# Editing a nanobody against a Prunus threonine–tRNA ligase

The surface covered by the nanobody consisted of a helical stretch and neighbouring loop residues of threonine–tRNA ligase, mitochondrial 1-like, from Prunus. All structures and binding outcomes described here were computational estimates, and none was measured.

Target sequence: VLLSVCLLYCWNTTKGNGPSGLVHVRQIVCPVSHTALPYALQVRDQLHQAGYYVDVDTSDKTIQKKVRQAQMAQYNYILVVGAEEVQNGQVSVRVRDKGDVTVMSMEGLLQHFKDQVEAFH

Starting nanobody: QVQLVESGGGLVQAGASLRLSCAASGSIDDDNILMTGWYRQAPGKQRELVAAIYEKKGDTNYADSVKGRFTISRDRAKNMVYLQMNSLKPEDTAVYYCNFAYIEHGRAEQSWGQGTQVTVSS

Here is the predicted structure of the unmutated complex.
Amino acid sequence: VLLSVCLLYCWNTTKGNGPSGLVHVRQIVCPVSHTALPYALQVRDQLHQAGYYVDVDTSDKTIQKKVRQAQMAQYNYILVVGAEEVQNGQVSVRVRDKGDVTVMSMEGLLQHFKDQVEAFH
Amino acid sequence: QVQLVESGGGLVQAGASLRLSCAASGSIDDDNILMTGWYRQAPGKQRELVAAIYEKKGDTNYADSVKGRFTISRDRAKNMVYLQMNSLKPEDTAVYYCNFAYIEHGRAEQSWGQGTQVTVSS
């Protein structure tokens, strides 16, 4: 059962498992509130379609707690989505060990990951 | 996978009421349901939240434009979600979509129905 689930996930992720340089990168989408949860899932699904697996924090914690816990869990990318991001089709991107937050469109985020994979190769 | 079918839409006059129903089927475990809700999309506009239930705490959330007029409810025994729409206005005209967000195989997933048309004539 666990092997079967792993093979299904690996087959799907290998087909859309993104460029090989990001397969071990841990990413999480953190919705600011539950009203952003459907958009957070859309962001996750779009990244999944492009071959990246991304977690979603579905808890009712404050956004400050969600980000702190994602940092403690050593996620490489923390993707924050709130009301402005939902309205504008954007994502606020926080990269581990960098102090800056960058706001990207969904298209820009996908291009960013593509660029990162090509730079890795 | 949860499958959703909306019903109850139609053409009504301003001031009328409608009740939308969403039937959920498939592998449903109430402990894994995160959120259920209704969204709507008018021609030329983006899909917007109308009403949602946060299943764990039971909190409800409504768009400002529908507060006091619409009520969302869940019948867990029948796997149904309802939207009672009172005092309908022409600006409520839209396709209404049901949404479930849930955990399946350890991952958050969501399902959408195909939509039901609500048209409110002046």
């Amino acid at each position: 059962v666990l092997l079967s689930v792993c093979l299904l996930y690996c087959w799907n992720t290998t087909k859309g498992n993104g460029p090989s340089g990001l397969v071990h990168v841990r990413q999480i989408v953190c919705p600011v509130s539950h009203t952003a949860l459907p958009y957070a899932l859309q962001v996750r699904d779009q990244l999944h379609q492009a071959g990246y697996y991304v977690d979603v924090d579905t808890s009712d914690k404050t956004i400050q707690k969600k980000v702190r816990q994602a940092q403690m869990a050593q996620y490489n990318y923390i993707l924050v989505v709130g009301a402005e991001e939902v309205q504008n089709g954007q994502v606020s991107v926080r990269v581990r060990d960098k102090g800056d937050v960058t706001v990207m469109s969904m298209e820009g985020l996908l291009q960013h990951f593509k660029d990162q994979v090509e730079a890795f190769h | 996978q949860v499958q959703l079918v909306e019903s109850g839409g139609g053409l009504v006059q301003a001031g009328a009421s409608l009740r939308l129903s969403c039937a959920a089927s498939g592998s449903i475990d109430d402990d894994n349901i995160l959120m259920t809700g209704w969204y709507r999309q008018a021609p030329g506009k983006q899909r917007e939240l109308v009403a949602a239930i946060y299943e764990k705490k039971g909190d409800t959330n409504y768009a400002d434009s529908v507060k006091g007029r619409f009520t969302i409810s869940r019948d867990r025994a029948k796997n149904m979600v309802y939207l009672q729409m009172n005092s309908l206005k022409p600006e409520d005209t839209a396709v209404y979509y049901c949404n479930f967000a849930y955990i399946e195989h350890g991952r958050a997933e969501q399902s959408w129905g195909q939509g039901t048309q609500v048209t409110v004539s002046s």

On the target, His34, Thr35, Leu37, Pro38, Leu41, Arg44 and Asp45 formed the helical part of the site, and Asp55, Thr58 and Asp60 lay in loops. Numbering ran sequentially along each chain, without an antibody scheme. Each step was compared with the parent sequence, the best design up to that point, and edits were carried forward only where stated.

## Step 1: p.Lys57His

Binder Lys57, in CDR2, lay against target Asp60. Carrying p.Lys57His, the binder was predicted to attach much less firmly. The variant could not be placed reliably, so its contacts offered no explanation, although losing a positive charge beside the aspartate may have mattered in this background.

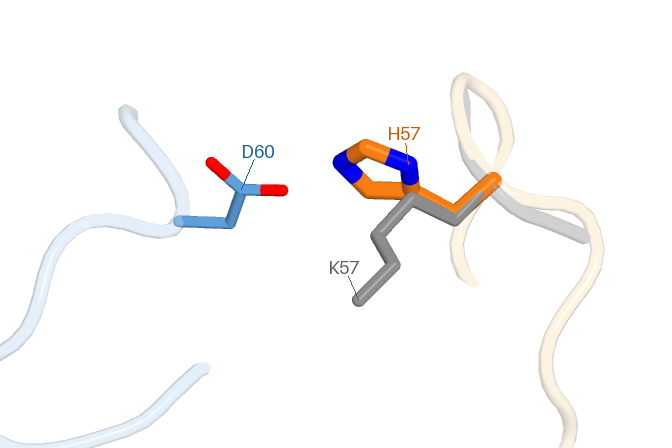
The p.Lys57His variant overlaid on the parent pose, with the old side chain gray, the new one orange and target Asp60 blue. In every panel, a dashed line is a polar contact in that particular model; the description keeps to bonds found in a majority of the models.

## Step 2: p.Asp59Ser

Binder Asp59, also in CDR2, had no consistent partner on the target. With p.Asp59Ser, binding was expected to improve, and the edit was retained. The serine grazed target His34, while binder Met35 gained contact with His34, Gln110 settled against target Pro38, and Arg107 moved from target Tyr53 to Arg44. The smaller, neutral residue may have allowed better seating along the helix.

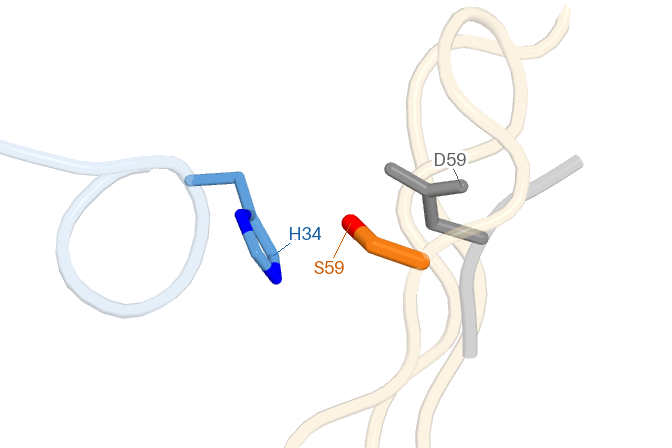
The p.Asp59Ser edit beside target His34.

## Step 3: p.Leu34Thr and p.Gln110Leu

Leu34 of CDR1 rested on target Leu37 and Thr58, while Gln110 of CDR3 touched target Pro38 and Leu41 and hydrogen-bonded to the proline's backbone. In the variant with p.Leu34Thr and p.Gln110Leu, predicted recognition was far poorer than in the parent sequence. No dependable arrangement emerged. Reduced hydrophobic surface at position 34, the loss of a hydrogen-bonding amide at 110, or both could have been responsible.

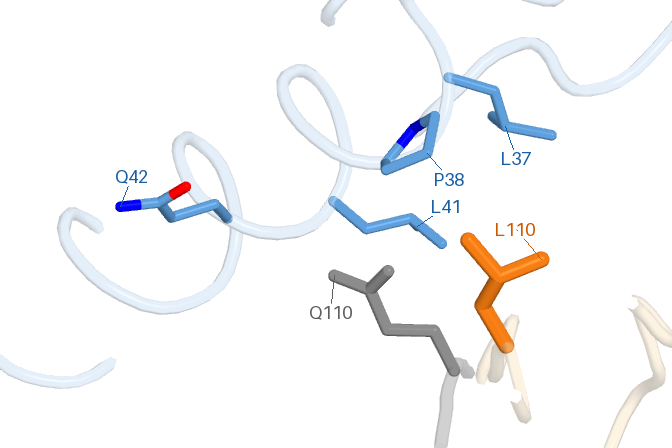
The p.Gln110Leu edit with target Leu37, Pro38, Leu41 and Gln42.

## Step 4: p.Met35Val and p.Arg107His

Met35 of CDR1 covered target His34, Leu37 and Pro38, and Arg107 of CDR3 lay against target Arg44 despite their like charges. With p.Met35Val and p.Arg107His, the modelled complex seemed much more loosely bound. Valine reached only Leu37, and histidine found no lasting partner. Framework Tyr39 gained contact with Pro38, but framework Leu49 left target Thr35, and binder Glu109 lost its salt bridge to Arg44. Either shorter side chain may have lacked the necessary reach.

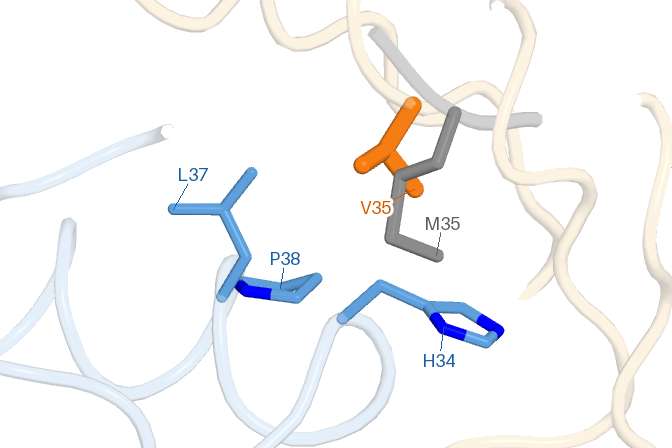
The p.Met35Val edit with target His34, Leu37 and Pro38.

## Step 5: p.Tyr54Phe

Tyr54 of CDR2 contacted target His34 and Asp60. Once the binder acquired p.Tyr54Phe, the complex was computed to be about as stable as before, and the parent sequence stood. Phenylalanine kept His34 and exchanged Asp60 for target Thr35, suggesting that the hydroxyl gave little net benefit.

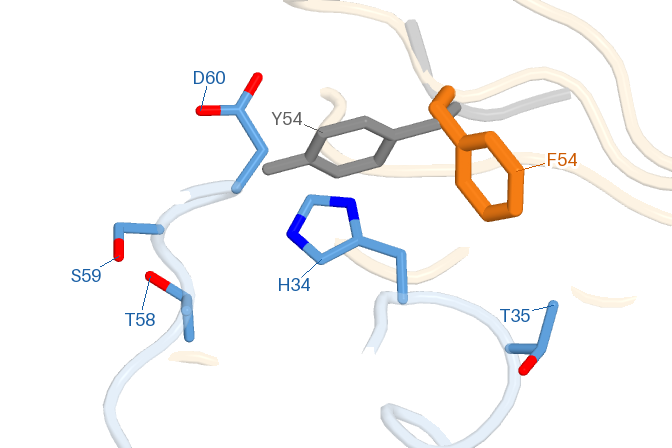
The p.Tyr54Phe edit with target His34, Thr35 and Asp60.

## Step 6: p.Glu109Val

Glu109 of CDR3 formed a salt bridge with target Arg44. Relative to the parent sequence, p.Glu109Val was predicted to disfavor complex formation. Valine only brushed target Leu41 and Arg44, and binder Arg107 no longer rested on Arg44. Such marginal contact probably could not replace the charge pair.

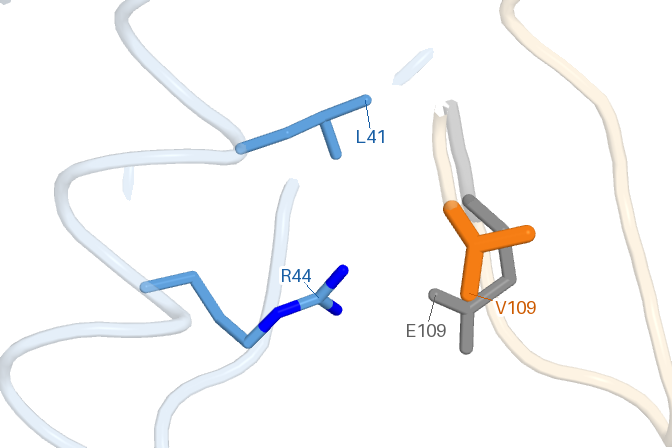
The p.Glu109Val edit with target Leu41 and Arg44.

## Step 7: p.Leu34Ser

Binder Leu34 bridged target Leu37 in the helix and Thr58 in the loop. Carrying p.Leu34Ser, the binder was expected to attach far less firmly. Its position on the target became uncertain. As in step 3, a small polar residue had replaced leucine, which suggested a need for hydrophobic bulk here.

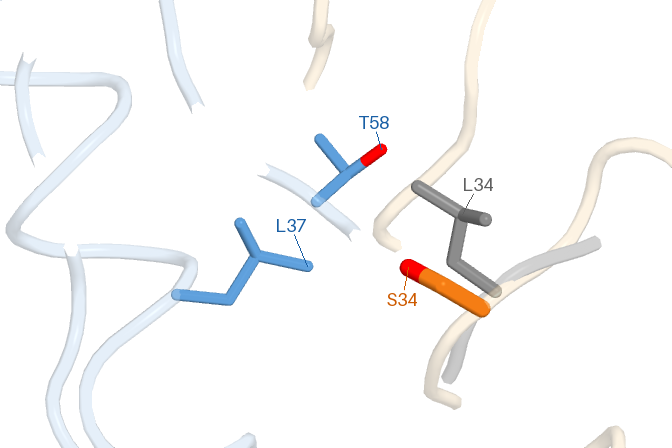
The p.Leu34Ser variant overlaid on the parent pose, with target Leu37 and Thr58.

## Step 8: p.Arg107Met

Binder Arg107 leaned on target Arg44, bringing two positive charges together. With p.Arg107Met, binding was predicted to be compromised. Methionine removed the repulsion but made no persistent contact, so the arginine's packing may have been worth more than its electrostatic cost.

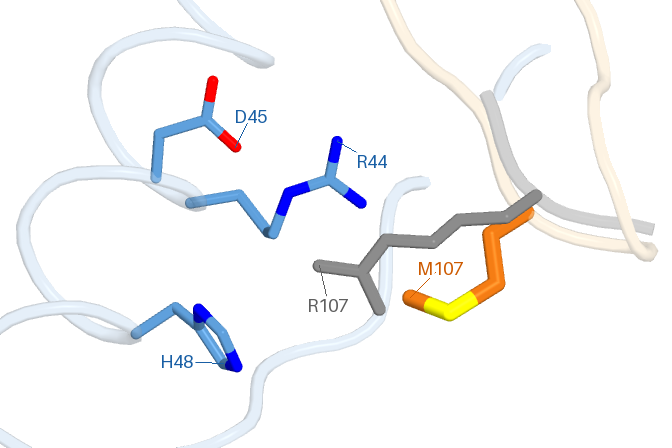
The p.Arg107Met edit with target Arg44, Asp45 and His48.

## Step 9: p.Met35Phe

Binder Met35 sat over target His34, Leu37 and Pro38. In the p.Met35Phe variant, computed recognition was greatly improved, and this became the parent sequence. The ring covered Leu37, Pro38 and Leu41, and the nanobody shifted. Binder Leu49 moved from target Thr35 to Pro38, and binder Tyr54 gained both, while Lys57 and Arg107 ceased to rest on target Asp60 and Arg44, respectively. A broad, rigid ring probably matched this nonpolar face of the helix better than flexible methionine.

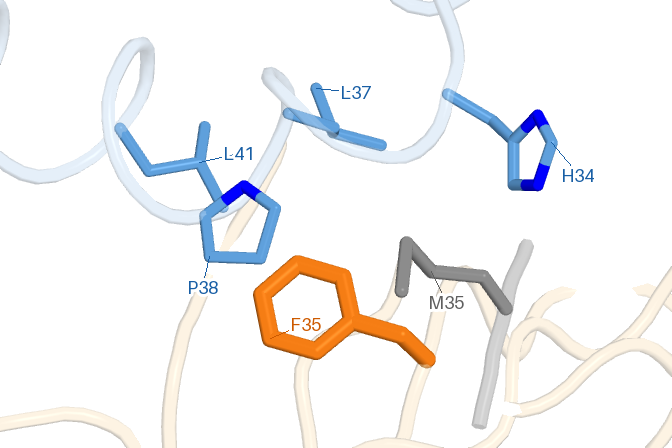
The p.Met35Phe edit with target His34, Leu37, Pro38 and Leu41.

## Step 10: p.Tyr54Phe and p.Lys57His

Binder Tyr54 now touched target His34, Thr35 and Pro38, and binder Lys57 touched His34. With p.Tyr54Phe and p.Lys57His, the modelled complex seemed more tightly bound, and both edits were kept. Phe54 preserved the tyrosine's contacts, while His57 lay against His34 and target Asp60 and hydrogen-bonded to the latter. Singly, in earlier backgrounds, these edits had been neutral and strongly unfavorable, respectively. The shift accompanying Phe35 may have positioned histidine for its new bond, although neither edit could be credited alone.

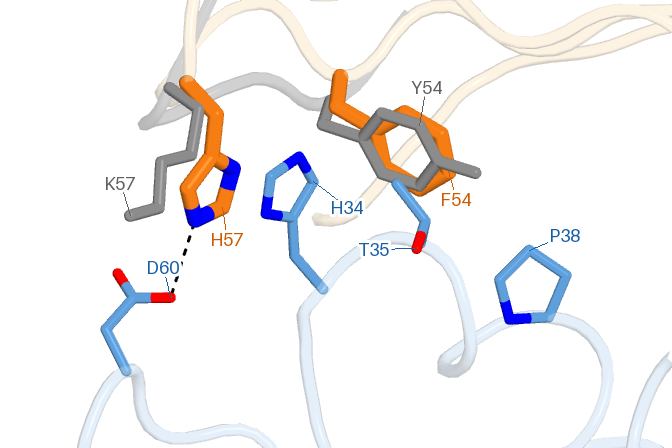
The p.Tyr54Phe and p.Lys57His edits with target His34, Thr35, Pro38 and Asp60.

## Step 11: p.Ile103Val

Ile103 of CDR3 rested on target Thr58. With the binder bearing p.Ile103Val, predicted stability was about the same, and the edit was not adopted. The shorter valine scarcely reached Thr58, implying that this contact contributed little.

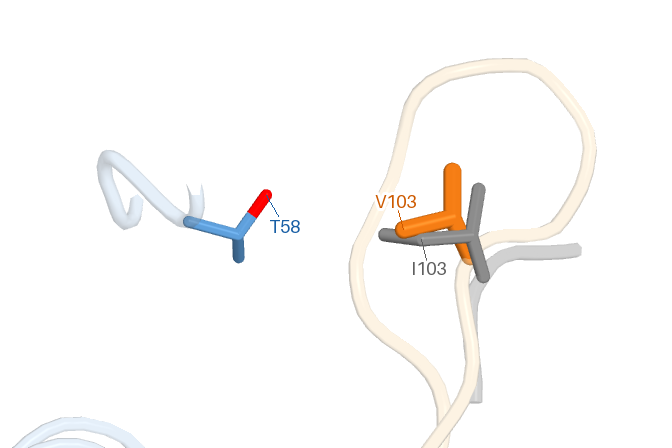
The p.Ile103Val edit beside target Thr58.

## Step 12: p.Phe35Met and p.Ser59Asp

Binder Phe35 covered target Leu37, Pro38 and Leu41, and binder Ser59 by now hydrogen-bonded to target His34. Relative to the parent sequence, the reversions p.Phe35Met and p.Ser59Asp were computed to disfavor complex formation. Aspartate kept the hydrogen bond and also lay against His34, whereas methionine retained only Pro38. Reduced coverage of the helix was therefore the likelier cause.

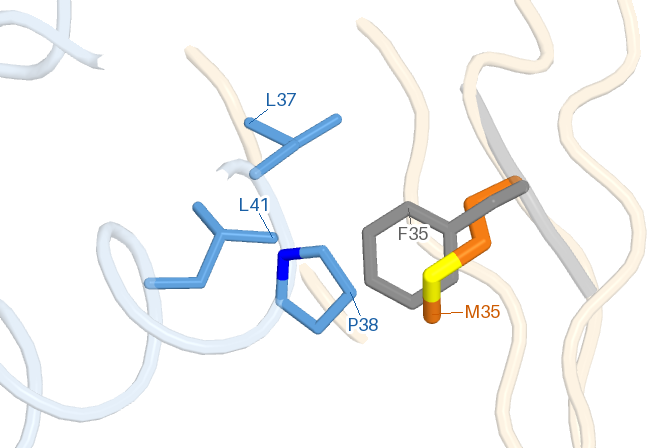
The p.Phe35Met edit with target Leu37, Pro38 and Leu41.

## Step 13: p.Ile103Gln and p.Arg107Tyr

In CDR3, Ile103 contacted target Thr58, and Arg107 lay near the similarly charged target Arg44. Carrying p.Ile103Gln and p.Arg107Tyr, the binder was predicted to attach about as firmly, and the parent sequence stood. Glutamine hydrogen-bonded to Thr58, tyrosine rested on Arg44, and binder Ala108 reached target Leu41. The contacts did not explain the absence of a gain.

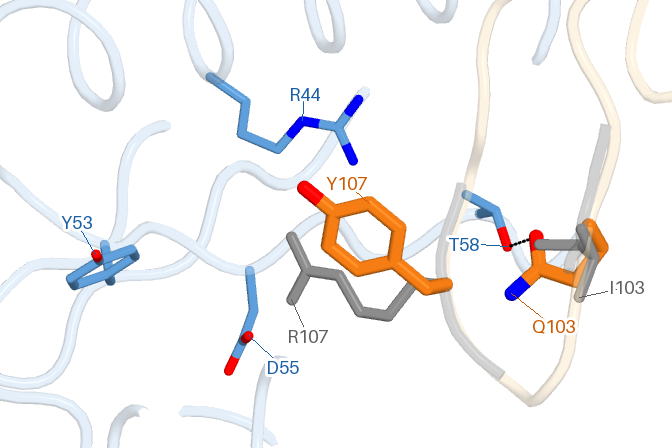
The p.Ile103Gln and p.Arg107Tyr edits with target Arg44, Tyr53, Asp55 and Thr58.

## Step 14: p.Phe35Leu and p.Ala101Ile

Binder Phe35 spanned target Leu37, Pro38 and Leu41, while Ala101 of CDR3 only skimmed Leu41. With p.Phe35Leu and p.Ala101Ile, binding was expected to be severely compromised. No trustworthy placement was obtained. Leucine may have covered less of the helix, or isoleucine may have crowded Leu41, but the effects could not be separated.

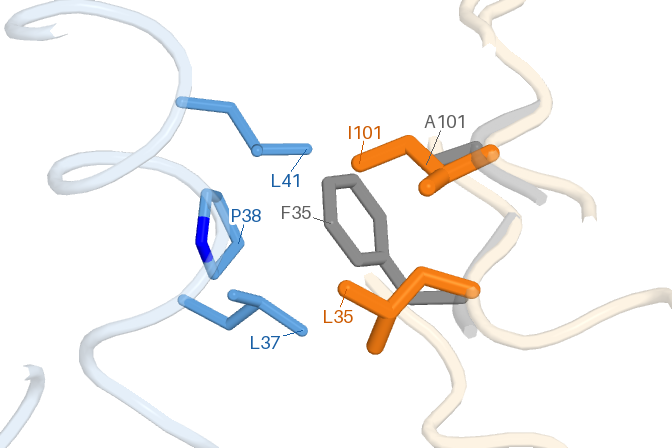
The variant with p.Phe35Leu and p.Ala101Ile overlaid on the parent pose, with target Leu37, Pro38 and Leu41.

## Step 15: p.Ser59Ala

Binder Ser59 shared a hydrogen bond with target His34. In the p.Ser59Ala variant, predicted recognition was far poorer. The nanobody sat differently, with alanine just reaching target Gln42. Because only a hydroxyl had been removed, the bond to His34 probably helped to orient the binder.

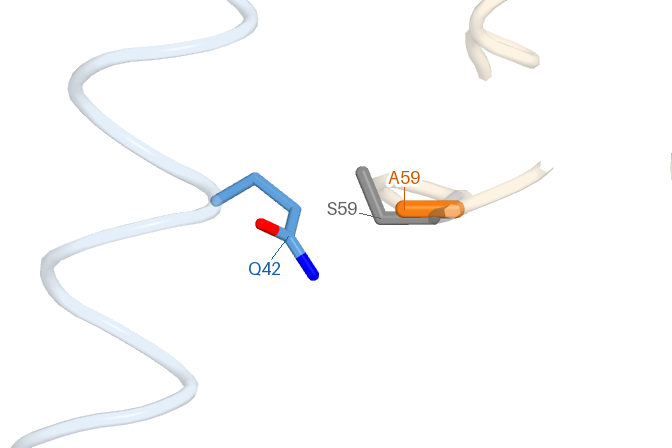
The p.Ser59Ala edit near target Gln42, with the parent binder overlaid on the variant's pose.

## Step 16: p.Leu34Glu and p.Phe54Tyr

Binder Leu34 contacted target Leu37 and Thr58, and binder Phe54 contacted target His34, Thr35 and Pro38. With p.Leu34Glu and p.Phe54Tyr, the modelled complex seemed much more loosely bound. Tyrosine kept the ring's partners, but glutamate retained only Leu37, and binder His57 no longer lay against target Asp60. A charge beside nonpolar Leu37 was a plausible cause, though the tyrosine could have contributed.

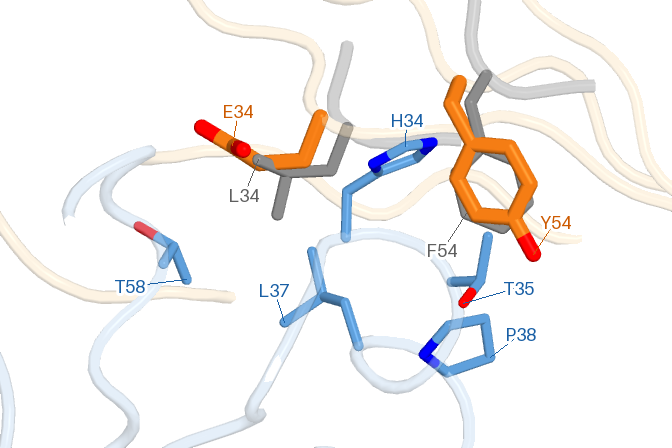
The p.Leu34Glu and p.Phe54Tyr edits with target His34, Thr35, Leu37, Pro38 and Thr58.

## Step 17: p.Phe35Met

Binder Phe35 lay across target Leu37, Pro38 and Leu41. When the binder acquired p.Phe35Met alone, the complex was computed to be far less stable. Methionine touched only Pro38, the nanobody shifted, and its His57 lost packing against target Asp60. The ring thus appeared both to cover the helix and to help position CDR2.

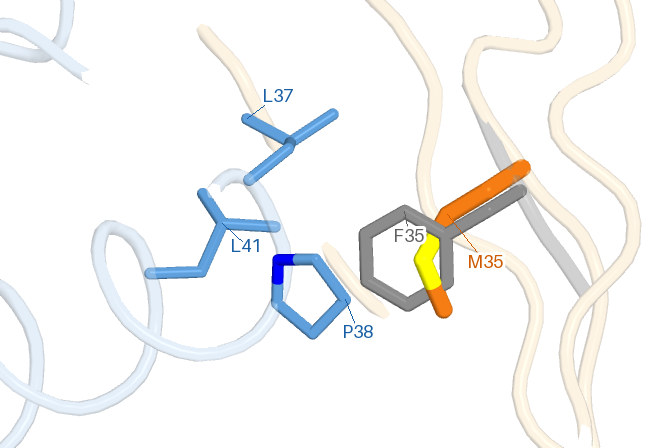
The p.Phe35Met edit beside target Leu37, Pro38 and Leu41.

## Step 18: p.Ser59Leu

Binder Ser59 was hydrogen-bonded to target His34. Relative to the parent sequence, p.Ser59Leu was predicted to disfavor complex formation strongly. The variant could not be positioned with confidence. Like alanine, leucine lacked a side-chain group able to form that bond, and its bulk may have added a steric penalty.

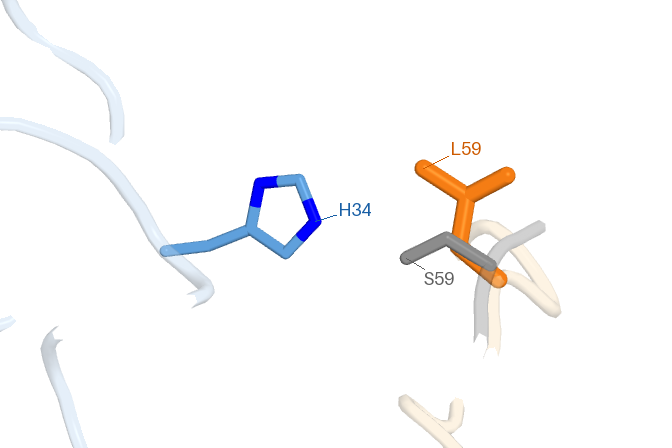
The p.Ser59Leu variant overlaid on the parent pose, with target His34.

## The resulting design and the preferences of the site

The best design, reached in step 10, carried p.Met35Phe, p.Tyr54Phe, p.Lys57His and p.Asp59Ser. Its interface was modelled with confidence, and its predicted binding was far better than that of the starting nanobody.

Final sequence: QVQLVESGGGLVQAGASLRLSCAASGSIDDDNILFTGWYRQAPGKQRELVAAIFEKHGSTNYADSVKGRFTISRDRAKNMVYLQMNSLKPEDTAVYYCNFAYIEHGRAEQSWGQGTQVTVSS

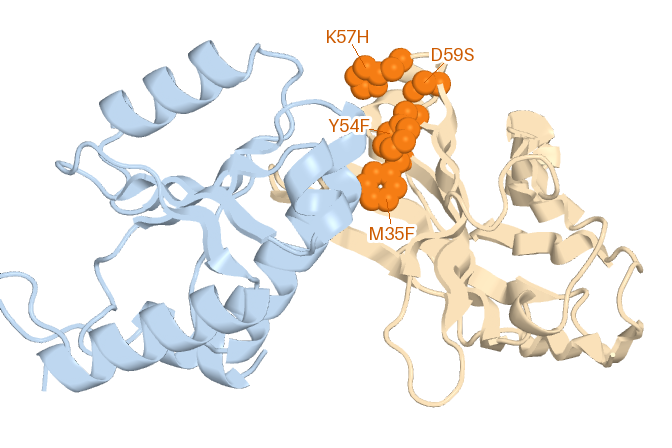
The final complex, with the target pale blue, the binder pale orange and side chains differing from the start as orange spheres.

The predictions favored hydrophobic coverage of the target helix, with binder Phe35 over Leu37, Pro38 and Leu41, binder Leu34 between Leu37 and Thr58, and an aromatic ring at position 54 over His34, Thr35 and Pro38. Beside this core, they favored a small hydrogen-bonding residue at binder position 59, facing target His34. Histidine at 57, bonded to target Asp60, was favored only in the company of Phe35 and Phe54.

In CDR3, positions 103 and 107 tolerated some changes, although methionine at 107 was disfavored. Glutamate was preferred to valine at 109 in an earlier background, but its salt bridge was not among the final contacts. Binder Gln110 and the Ala108 backbone hydrogen-bonded to target Asp45 and Arg44, respectively, though neither position was tested alone. The predictions argued most consistently against polar or charged residues at binder position 34, smaller nonaromatic residues at 35, and nonpolar residues at 59.